A binder for this site on a DUF3885 domain-containing protein from Brucellaceae has to satisfy a largely polar surface. Aspartates cluster in one region, arginines and tyrosines lie in another, and exposed backbone runs through the loops. Such groups are comfortable in water, so covering them pays only when the binder offers suitable partners in return.

The target sequence is: MRSTPFSQFWNSIYSGSLPLMYLLREEKRQQWVRFYALPEGKRYPSNVAEQQEVLERFNSIAAAIFNENEPLWLVSDTDTEKSATSKTLSFLRMGFKSSGIKTYFDNDGDKCKSRFLYKLDHWKSGAFDELFSLILHGKISGILFVNQKAQLFYVYDGGMDVILPDSLQLNHLKERFEQWRSPLLSGL

The starting design is a 65-residue minibinder: MITVDEYRRREIARHERFLARYEATYPGLSDDIAYISFDDQLRNAVKVARARREIPEYRRELGLA

This is the structural model for those sequences.
């Protein structure tokens, strides 16, 4: 990954880690919680009412973490295969910049290769509904939001992952949104 | 500085640990449940396919049939 404003920022808060939630979730398991986007863990909305519920849940969790107008880095990754070119172009058209390609090993020792894309923005409720709509329909990969306090909010098709450095804040978030949490013992 | 046979044994063990963890993490859950993103499902499917191919291949090369 090239030296970019994002990589400099990221290394200031999570040095030695990649901005990939599926890795961060295991590295920071005690600071992590998952929330589902629909009742019973349903992945995709079947109608407009369910789509509205997904957007309301995404905005509610994010608003509980981020302050209005707070600076946020948005980060995503795409596969480097030819078939992933359209997703990369979609991010570029939405104002994301490429941070380059990184080769790394995942938690199972498999060699992986990803293109990272980033954008600097500010939190505002409802302002990301277009991005959320693309994610919840599987049109683009999930997006990681991170602020200067190292608080992480990740949106994917069917749910959200949150990593908070402060355990009191994490426990309060878990309690406030208990009905949206995974029923699994793993928390997945 | 490991032998080829030791590399093969380590790869079998690594794949077997992955398959055991995958089965324990996602037992019998449907694709319609959001316990992982669709991208994560695809990533795991590729890894399962690789493990299922390489385990018997490396066992044959080690003479374990």
């Amino acid at each position: 990954m090239r030296s970019t404003p994002f990589s400099q920022f990221w290394n200031s808060i999570y040095s030695g880690s990649l901005p990939l939630m599926y890795l961060l979730r295991e590295e920071k398991r005690q600071q992590w919680v998952r929330f589902y986007a629909l009742p019973e863990g349903k992945r995709y909305p079947s109608n407009v009412a369910e789509q509205q519920e997904v957007l309301e849940r995404f905005n509610s969790i994010a608003a509980a973490i981020f302050n209005e107008n707070e600076p946020l880095w948005l980060v995503s990754d795409t596969d480097t295969e030819k078939s992933a070119t359209s997703k990369t172009l979609s991010f570029l058209r939405m104002g994301f910049k490429s941070s380059g390609i990184k080769t790394y090993f995942d938690n199972d020792g498999d060699k992986c290769k990803s293109r990272f894309l980033y954008k600097l923005d500010h939190w505002k409720s409802g302002a990301f509904d277009e991005l959320f709509s693309l994610i919840l329909h599987g049109k683009i990969s999930g997006i990681l939001f991170v602020n200067q306090k190292a608080q992480l909010f990740y949106v994917y098709d069917g749910g959200m992952d949150v990593i908070l450095p402060d355990s009191l804040q994490l426990n309060h978030l878990k309690e406030r949104f208990e009905q949206w949490r995974s029923p699994l013992l793993s928390g997945l | 500085m490991i032998t080829v046979d030791e590399y093969r044994r380590r790869e079998i063990a690594r794949h077997e640990r992955f398959l055991a963890r995958y089965e324990a993490t996602y037992p019998g859950l449907s694709d319609d449940i959001a316990y992982i993103s669709f991208d994560d499902q695809l990533r795991n499917a590729v890894k399962v396919a690789r493990a299922r191919r390489e385990i018997p291949e490396y066992r044959r090369e080690l003479g374990l049939a």

All structures here are predictions, and every change in binding comes from a computer's assessment of them rather than from experiment.

At the start, the binder's R14 and R21 in helix 1, and K47 and R50 in helix 2, face the acidic patch formed by target D106, D108 and D110. The loop between these helices lies along target R34, G41, R43 and Y156, bonding mostly through its backbone. Every edit below is to a binder residue.

The first step combines F18->M, I33->M, A34->R and S37->P, and the variant is predicted to lose affinity. M18, M33 and P37 keep the contacts of the residues they replace. The difference lies at loop position 34, where alanine rests against target R43 and G158 and makes backbone hydrogen bonds to G41 and Y156. Arginine only grazes G41 and R43, and binder D32 also loses its backbone bond to target R43. A long, positive side chain probably fits this close approach poorly, although the other edits may contribute. The starting design is kept.

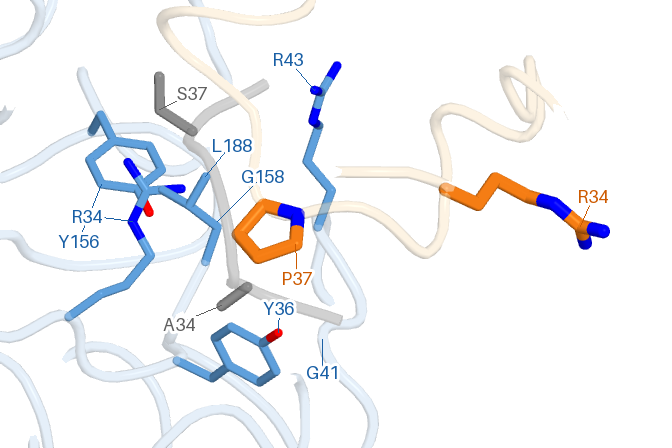
A34->R and S37->P near target G41, R43, Y156 and G158, with the old binder overlaid on the new pose, old side chains in gray, new ones in orange and target residues in blue. Only one of the repeated predictions is pictured each time, with dashes for its possible hydrogen bonds; the text follows the consensus of the predictions, so the two can differ.

With I33->E and A34->P, modelled binding is preserved. E33 maintains the backbone bond to target R43. Proline has no amide hydrogen to donate, and the backbone bond to target G41 disappears, but P34 nestles against Y36, G41 and G158 and still bonds to Y156. Compact packing may make up for the missing bond. Neither edit is carried forward.

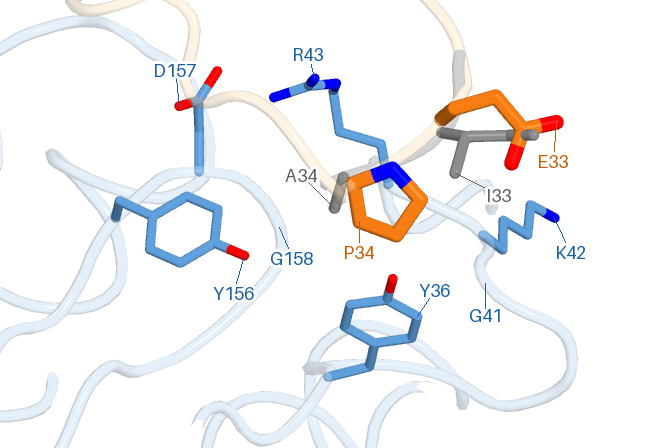
A34->P and I33->E beside target Y36, G41, R43, Y156 and G158.

After T25->V, I36->F, F38->Q and D40->W, predicted binding deteriorates sharply, and the model cannot place the binder reliably. Beforehand, binder I36 and F38 bond through their backbones to target R43 and D157 respectively, while T25 lies at the fringe of target L188 and D40 at the fringe of Y22 and R25. New aromatic bulk at 36 and 40 might crowd the interface, but no single cause can be identified. The edits are dropped.

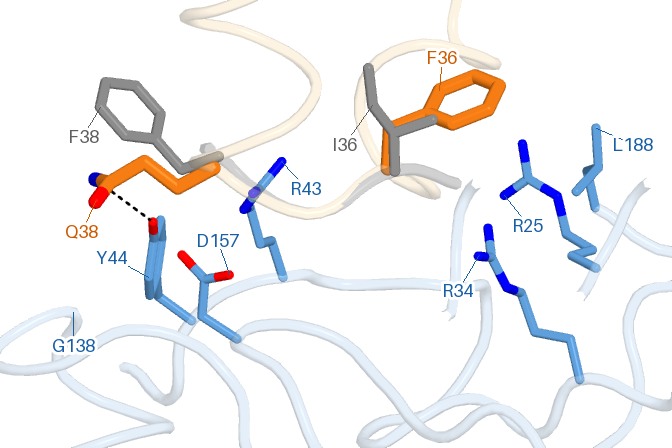
F38->Q and I36->F, with target R34, R43, Y44 and D157.

Relative to the starting design, I33->S with D40->E strengthens the computed association. S33 makes the same backbone bond to target R43 as isoleucine. In helix 2, D40 is hardly in contact with the target, whereas E40, one methylene longer, forms a salt bridge with R25. Binder A34 also trades its packing on target R43 for packing on Y36 and G41. The extra reach of glutamate is a plausible source of the gain, though it is not tested alone. This variant becomes the best design so far.

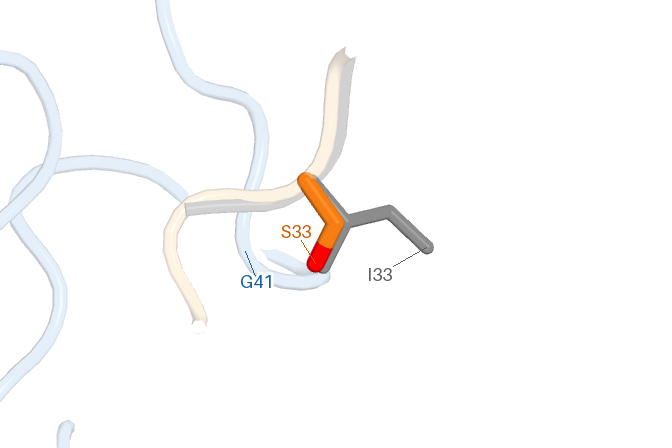
I33->S next to target G41.

The pair F18->Y and K47->T greatly weakens predicted binding, leaving no trustworthy complex. Binder F18 had rested on target D108, and K47 had formed salt bridges with D106, D108 and D110. Threonine is too short and lacks the charge to take over that role, so removing the lysine is the likelier cause, although the added hydroxyl at 18 cannot be excluded. Both edits are discarded.

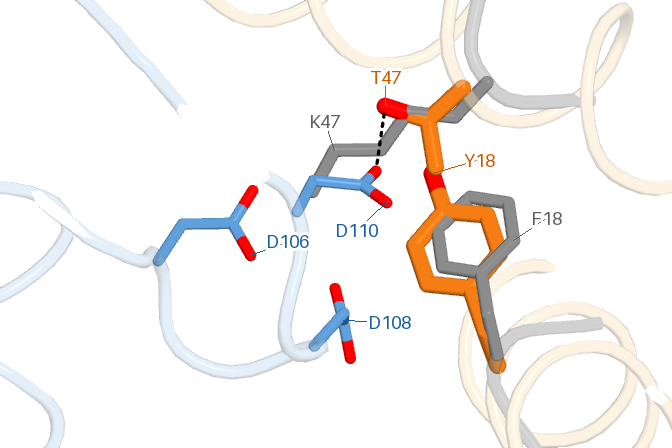
K47->T and F18->Y facing target D106, D108 and D110.

For Y35->A with F38->G, the computed affinity is higher. Both edits remove aromatic rings, yet the backbone bonds survive, from binder position 35 to target R34 and from position 38 to D157. Binder Y26 also gains a hydrogen bond to target R25. The rings apparently add little, and removing them may let the loop and the start of helix 2 settle more comfortably. Both edits join the best design so far.

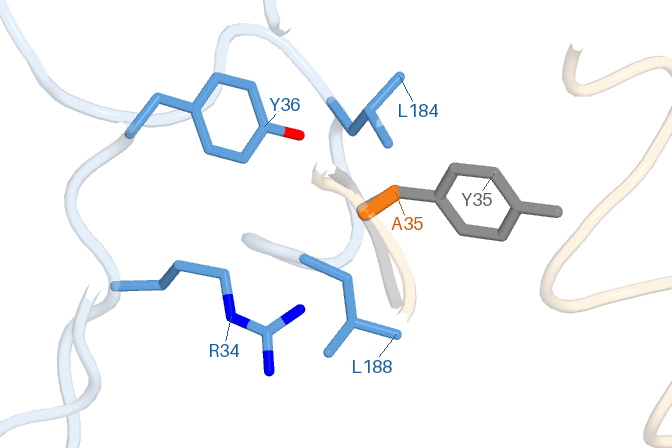
Y35->A near target R34, Y36, L184 and L188.

The variant with Y26->M and A35->F is expected to lose affinity. Binder Y26 uses its polar and nonpolar character together, hydrogen bonding to target R25 and lying against L188, whereas methionine makes no lasting contact. F35 keeps the backbone bond to target R34 but gains nothing from its ring. Elsewhere, binder D39 comes to touch target S141, and binder Q41 loses a hydrogen bond to target R43. Losing the tyrosine offers the simplest explanation, with renewed bulk at 35 another candidate. Neither edit is kept.

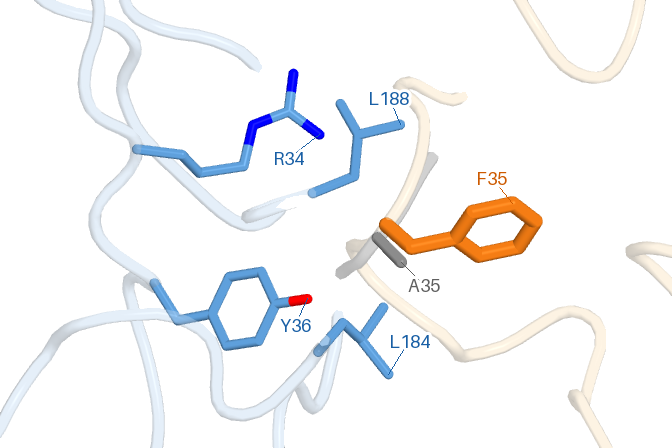
A35->F near target R34, Y36, L184 and L188.

With D31->Y and R43->M in the binder, modelled binding is unchanged. Position 31 goes from brushing target R43 to bonding with it through the backbone, while binder K47 loses some packing on target D108. Binder M43 lies against target Y22 just as the arginine did, suggesting that this contact needs no positive charge. The best design so far stands.

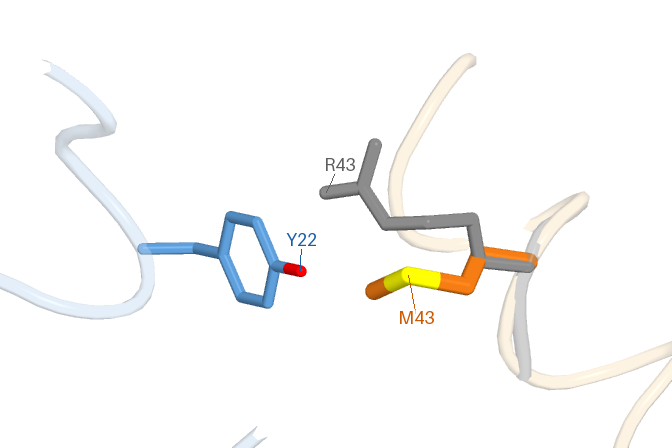
Binder R43->M beside target Y22.

After R21->K, D31->E, G38->R and R43->W, predicted binding improves. K21 retains the salt bridge to target D108, and E31 remains peripheral. Binder R38 keeps the backbone bond to target D157 and adds a hydrogen bond to Y44, so a large residue can work here, perhaps because this one finds a polar partner. Binder W43 leaves target Y22 for a different surface, hydrogen bonding to D106 and packing against D110 and C112. Tryptophan suits such a spot because it combines a broad ring with an NH donor.

There are costs: binder Q41 loses its bond to target R43, and K47 loses its packing on D108 and its salt bridge to D110. The new contacts at 38 and 43 probably outweigh these losses, though their shares cannot be separated. All four edits are carried forward.

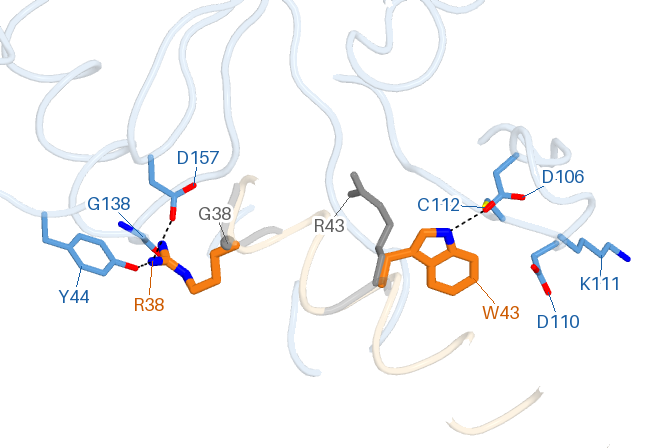
Binder R43->W and G38->R among target Y44, D106, D110, C112 and D157.

Relative to this new best design, D32->E with R38->K severely weakens the computed association, and no dependable binding position emerges. Both edits conserve charge, but neither conserves shape. Binder D32 had paired its backbone with that of target R43, and R38 had bonded to Y44 and D157. Lysine may fail to reproduce arginine's hydrogen bond, or glutamate may disturb the loop. Since the earlier glycine design binds in the model without any side chain at 38, the lost bond alone hardly explains so large a fall. The pair is rejected.

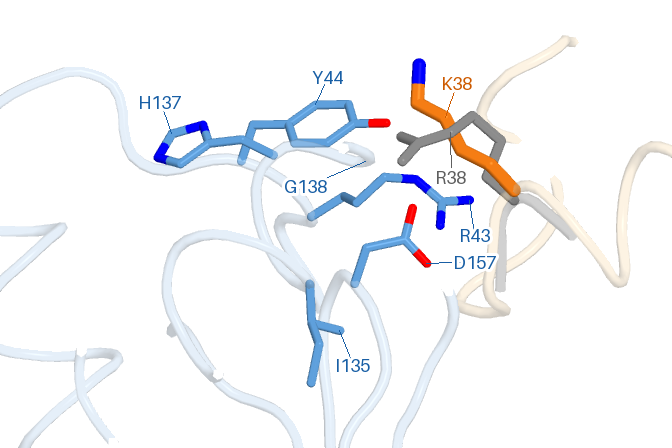
R38->K near target R43, Y44 and D157, with the variant overlaid on the earlier design's pose.

Together, F18->E and A35->R weaken predicted binding. E18 still touches target D108, but brings a negative charge close to both D108 and D110, where repulsion is likely. Binder R35 keeps its backbone bond to target R34, reaches L184 and L188, and hydrogen bonds to the L188 backbone. Binder A34 and R38 also gain packing on target R43, while Y26 loses its contact with L188. The added contacts seem unable to repay the charge conflict and the loss at Y26, and the edits are set aside.

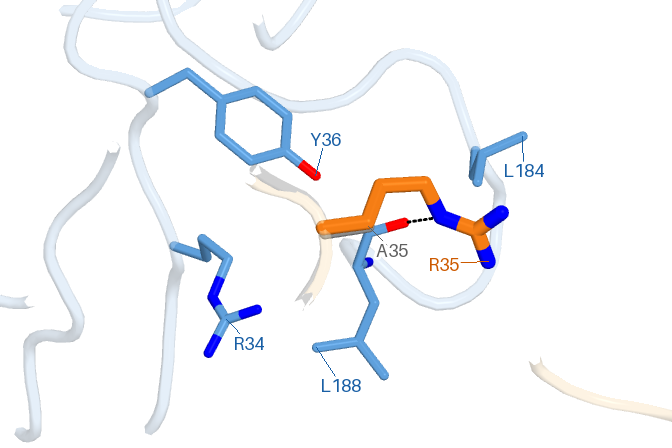
A35->R near target R34, Y36, L184 and L188.

For K21->R with G28->P, the computed affinity is similar. Either basic residue at 21 forms the salt bridge to target D108, and loop position 28 has no persistent target contact as glycine or proline. Binder D32 picks up a hydrogen bond to the backbone of target Y44, without evident benefit. K21 and G28 stay.

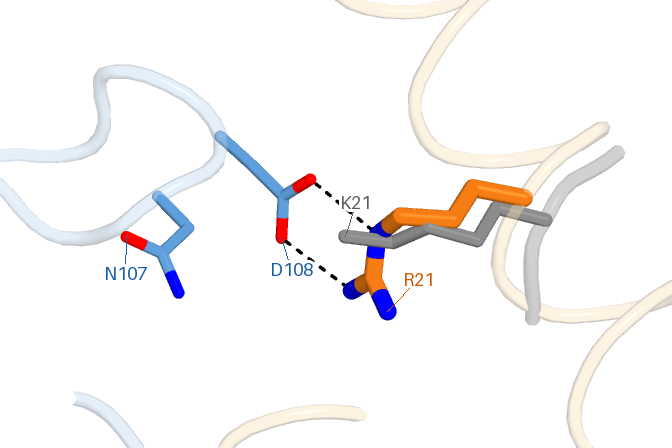
K21->R beside target N107 and D108.

The variant with R14->M and R50->Q is predicted to lose much of its affinity, and its placement on the target becomes uncertain. Both binder arginines had formed salt bridges with target D110, and R14 had also bonded to the D108 backbone and packed against G109. Neutral replacements remove that charge pairing from both helices at once, which probably accounts for the collapse. Both arginines are retained.

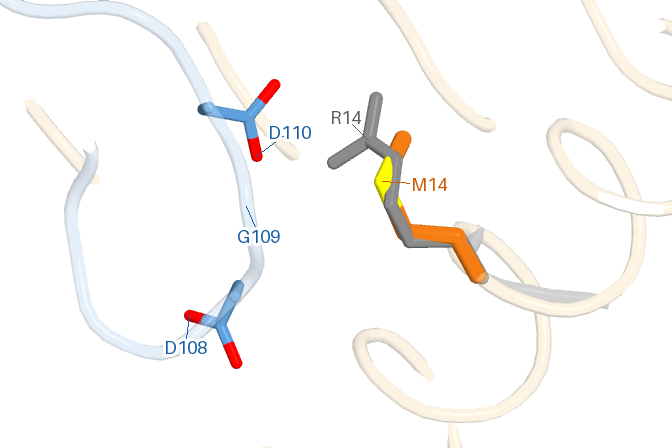
R14->M near target D108, G109 and D110, with the variant overlaid on the earlier design's pose.

With A35->I and K47->M, modelled binding is diminished. I35 keeps the backbone bond to target R34 and adds hydrophobic contact with L184 and L188. M47 still packs against target D110 but cannot form lysine's salt bridges to D106 and D108. Binder E31 gains a backbone bond to target R43, while R14 and W43 lose packing on G109 and D110 respectively. As with threonine at 47, the missing charge is the likely liability. The edits are not adopted.

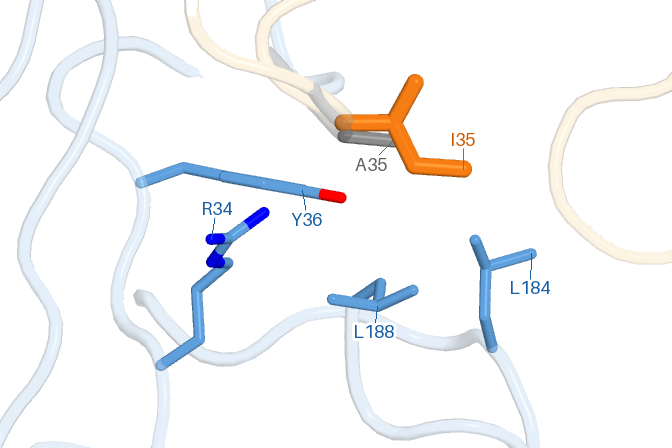
A35->I near target R34, Y36, L184 and L188.

After R38->Y and R50->H, predicted binding deteriorates steeply, with no convincing complex. Binder R38 had bonded to target Y44 and D157, and R50 had paired with D110. Histidine is shorter than arginine and mostly neutral, so it is a poor substitute in that salt bridge, and tyrosine may not fit where the flexible arginine did. Either could be responsible, and both are dropped.

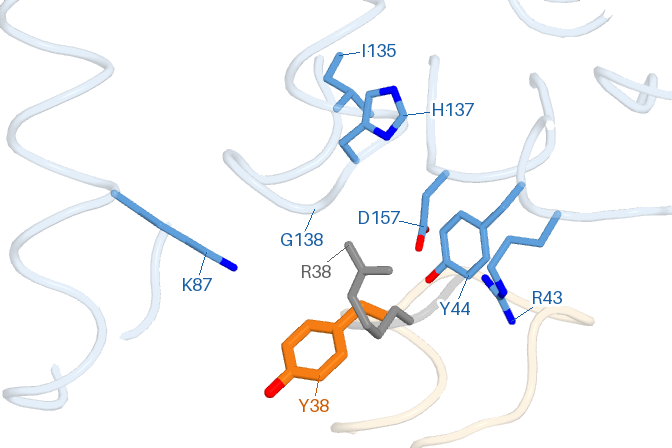
R38->Y near target R43, Y44 and D157, with the variant overlaid on the earlier design's pose.

The best design overall comes from the ninth step and differs from the start by R21->K, D31->E, I33->S, Y35->A, F38->R, D40->E and R43->W. It is predicted to bind far better than the starting design, with a confidently modelled interface.

Its sequence is: MITVDEYRRREIARHERFLAKYEATYPGLSEDSAAISRDEQLWNAVKVARARREIPEYRRELGLA

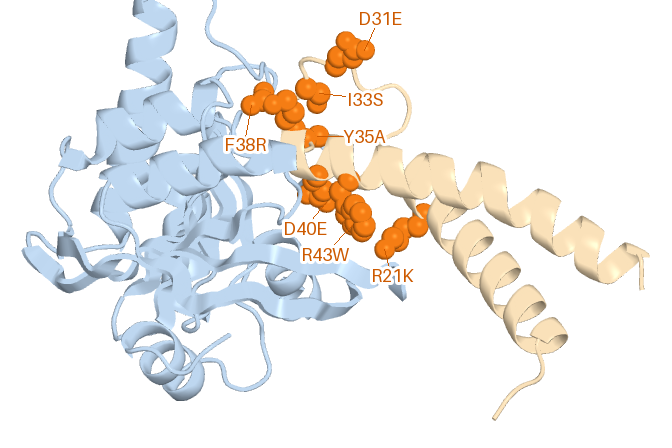
The final complex, with the target in pale blue, the binder in pale orange and side chains that differ from the start as orange spheres.

The predictions favor a binder that meets target D106, D108 and D110 with long, positive side chains: arginine at 14 and 50, lysine at 47, and either at 21. Beside them, the preferred design has an uncharged F18 against target D108 and W43 bonding to D106 while covering D110 and C112. Elsewhere, binder E40 reaches target R25, R38 bonds to Y44, and Y26 rests on L188. The binder loop from 32 to 37 works mainly through its backbone, and does best with a compact residue at 34 and alanine at 35.

The predictions argue against neutralizing binder positions 14, 47 and 50, placing an acid at 18, removing Y26, or lengthening the side chain at 34. Larger residues at 35 and replacements for R38, even lysine, appear only in poorer variants. Because these edits all come with others, each is a caution rather than an isolated cause.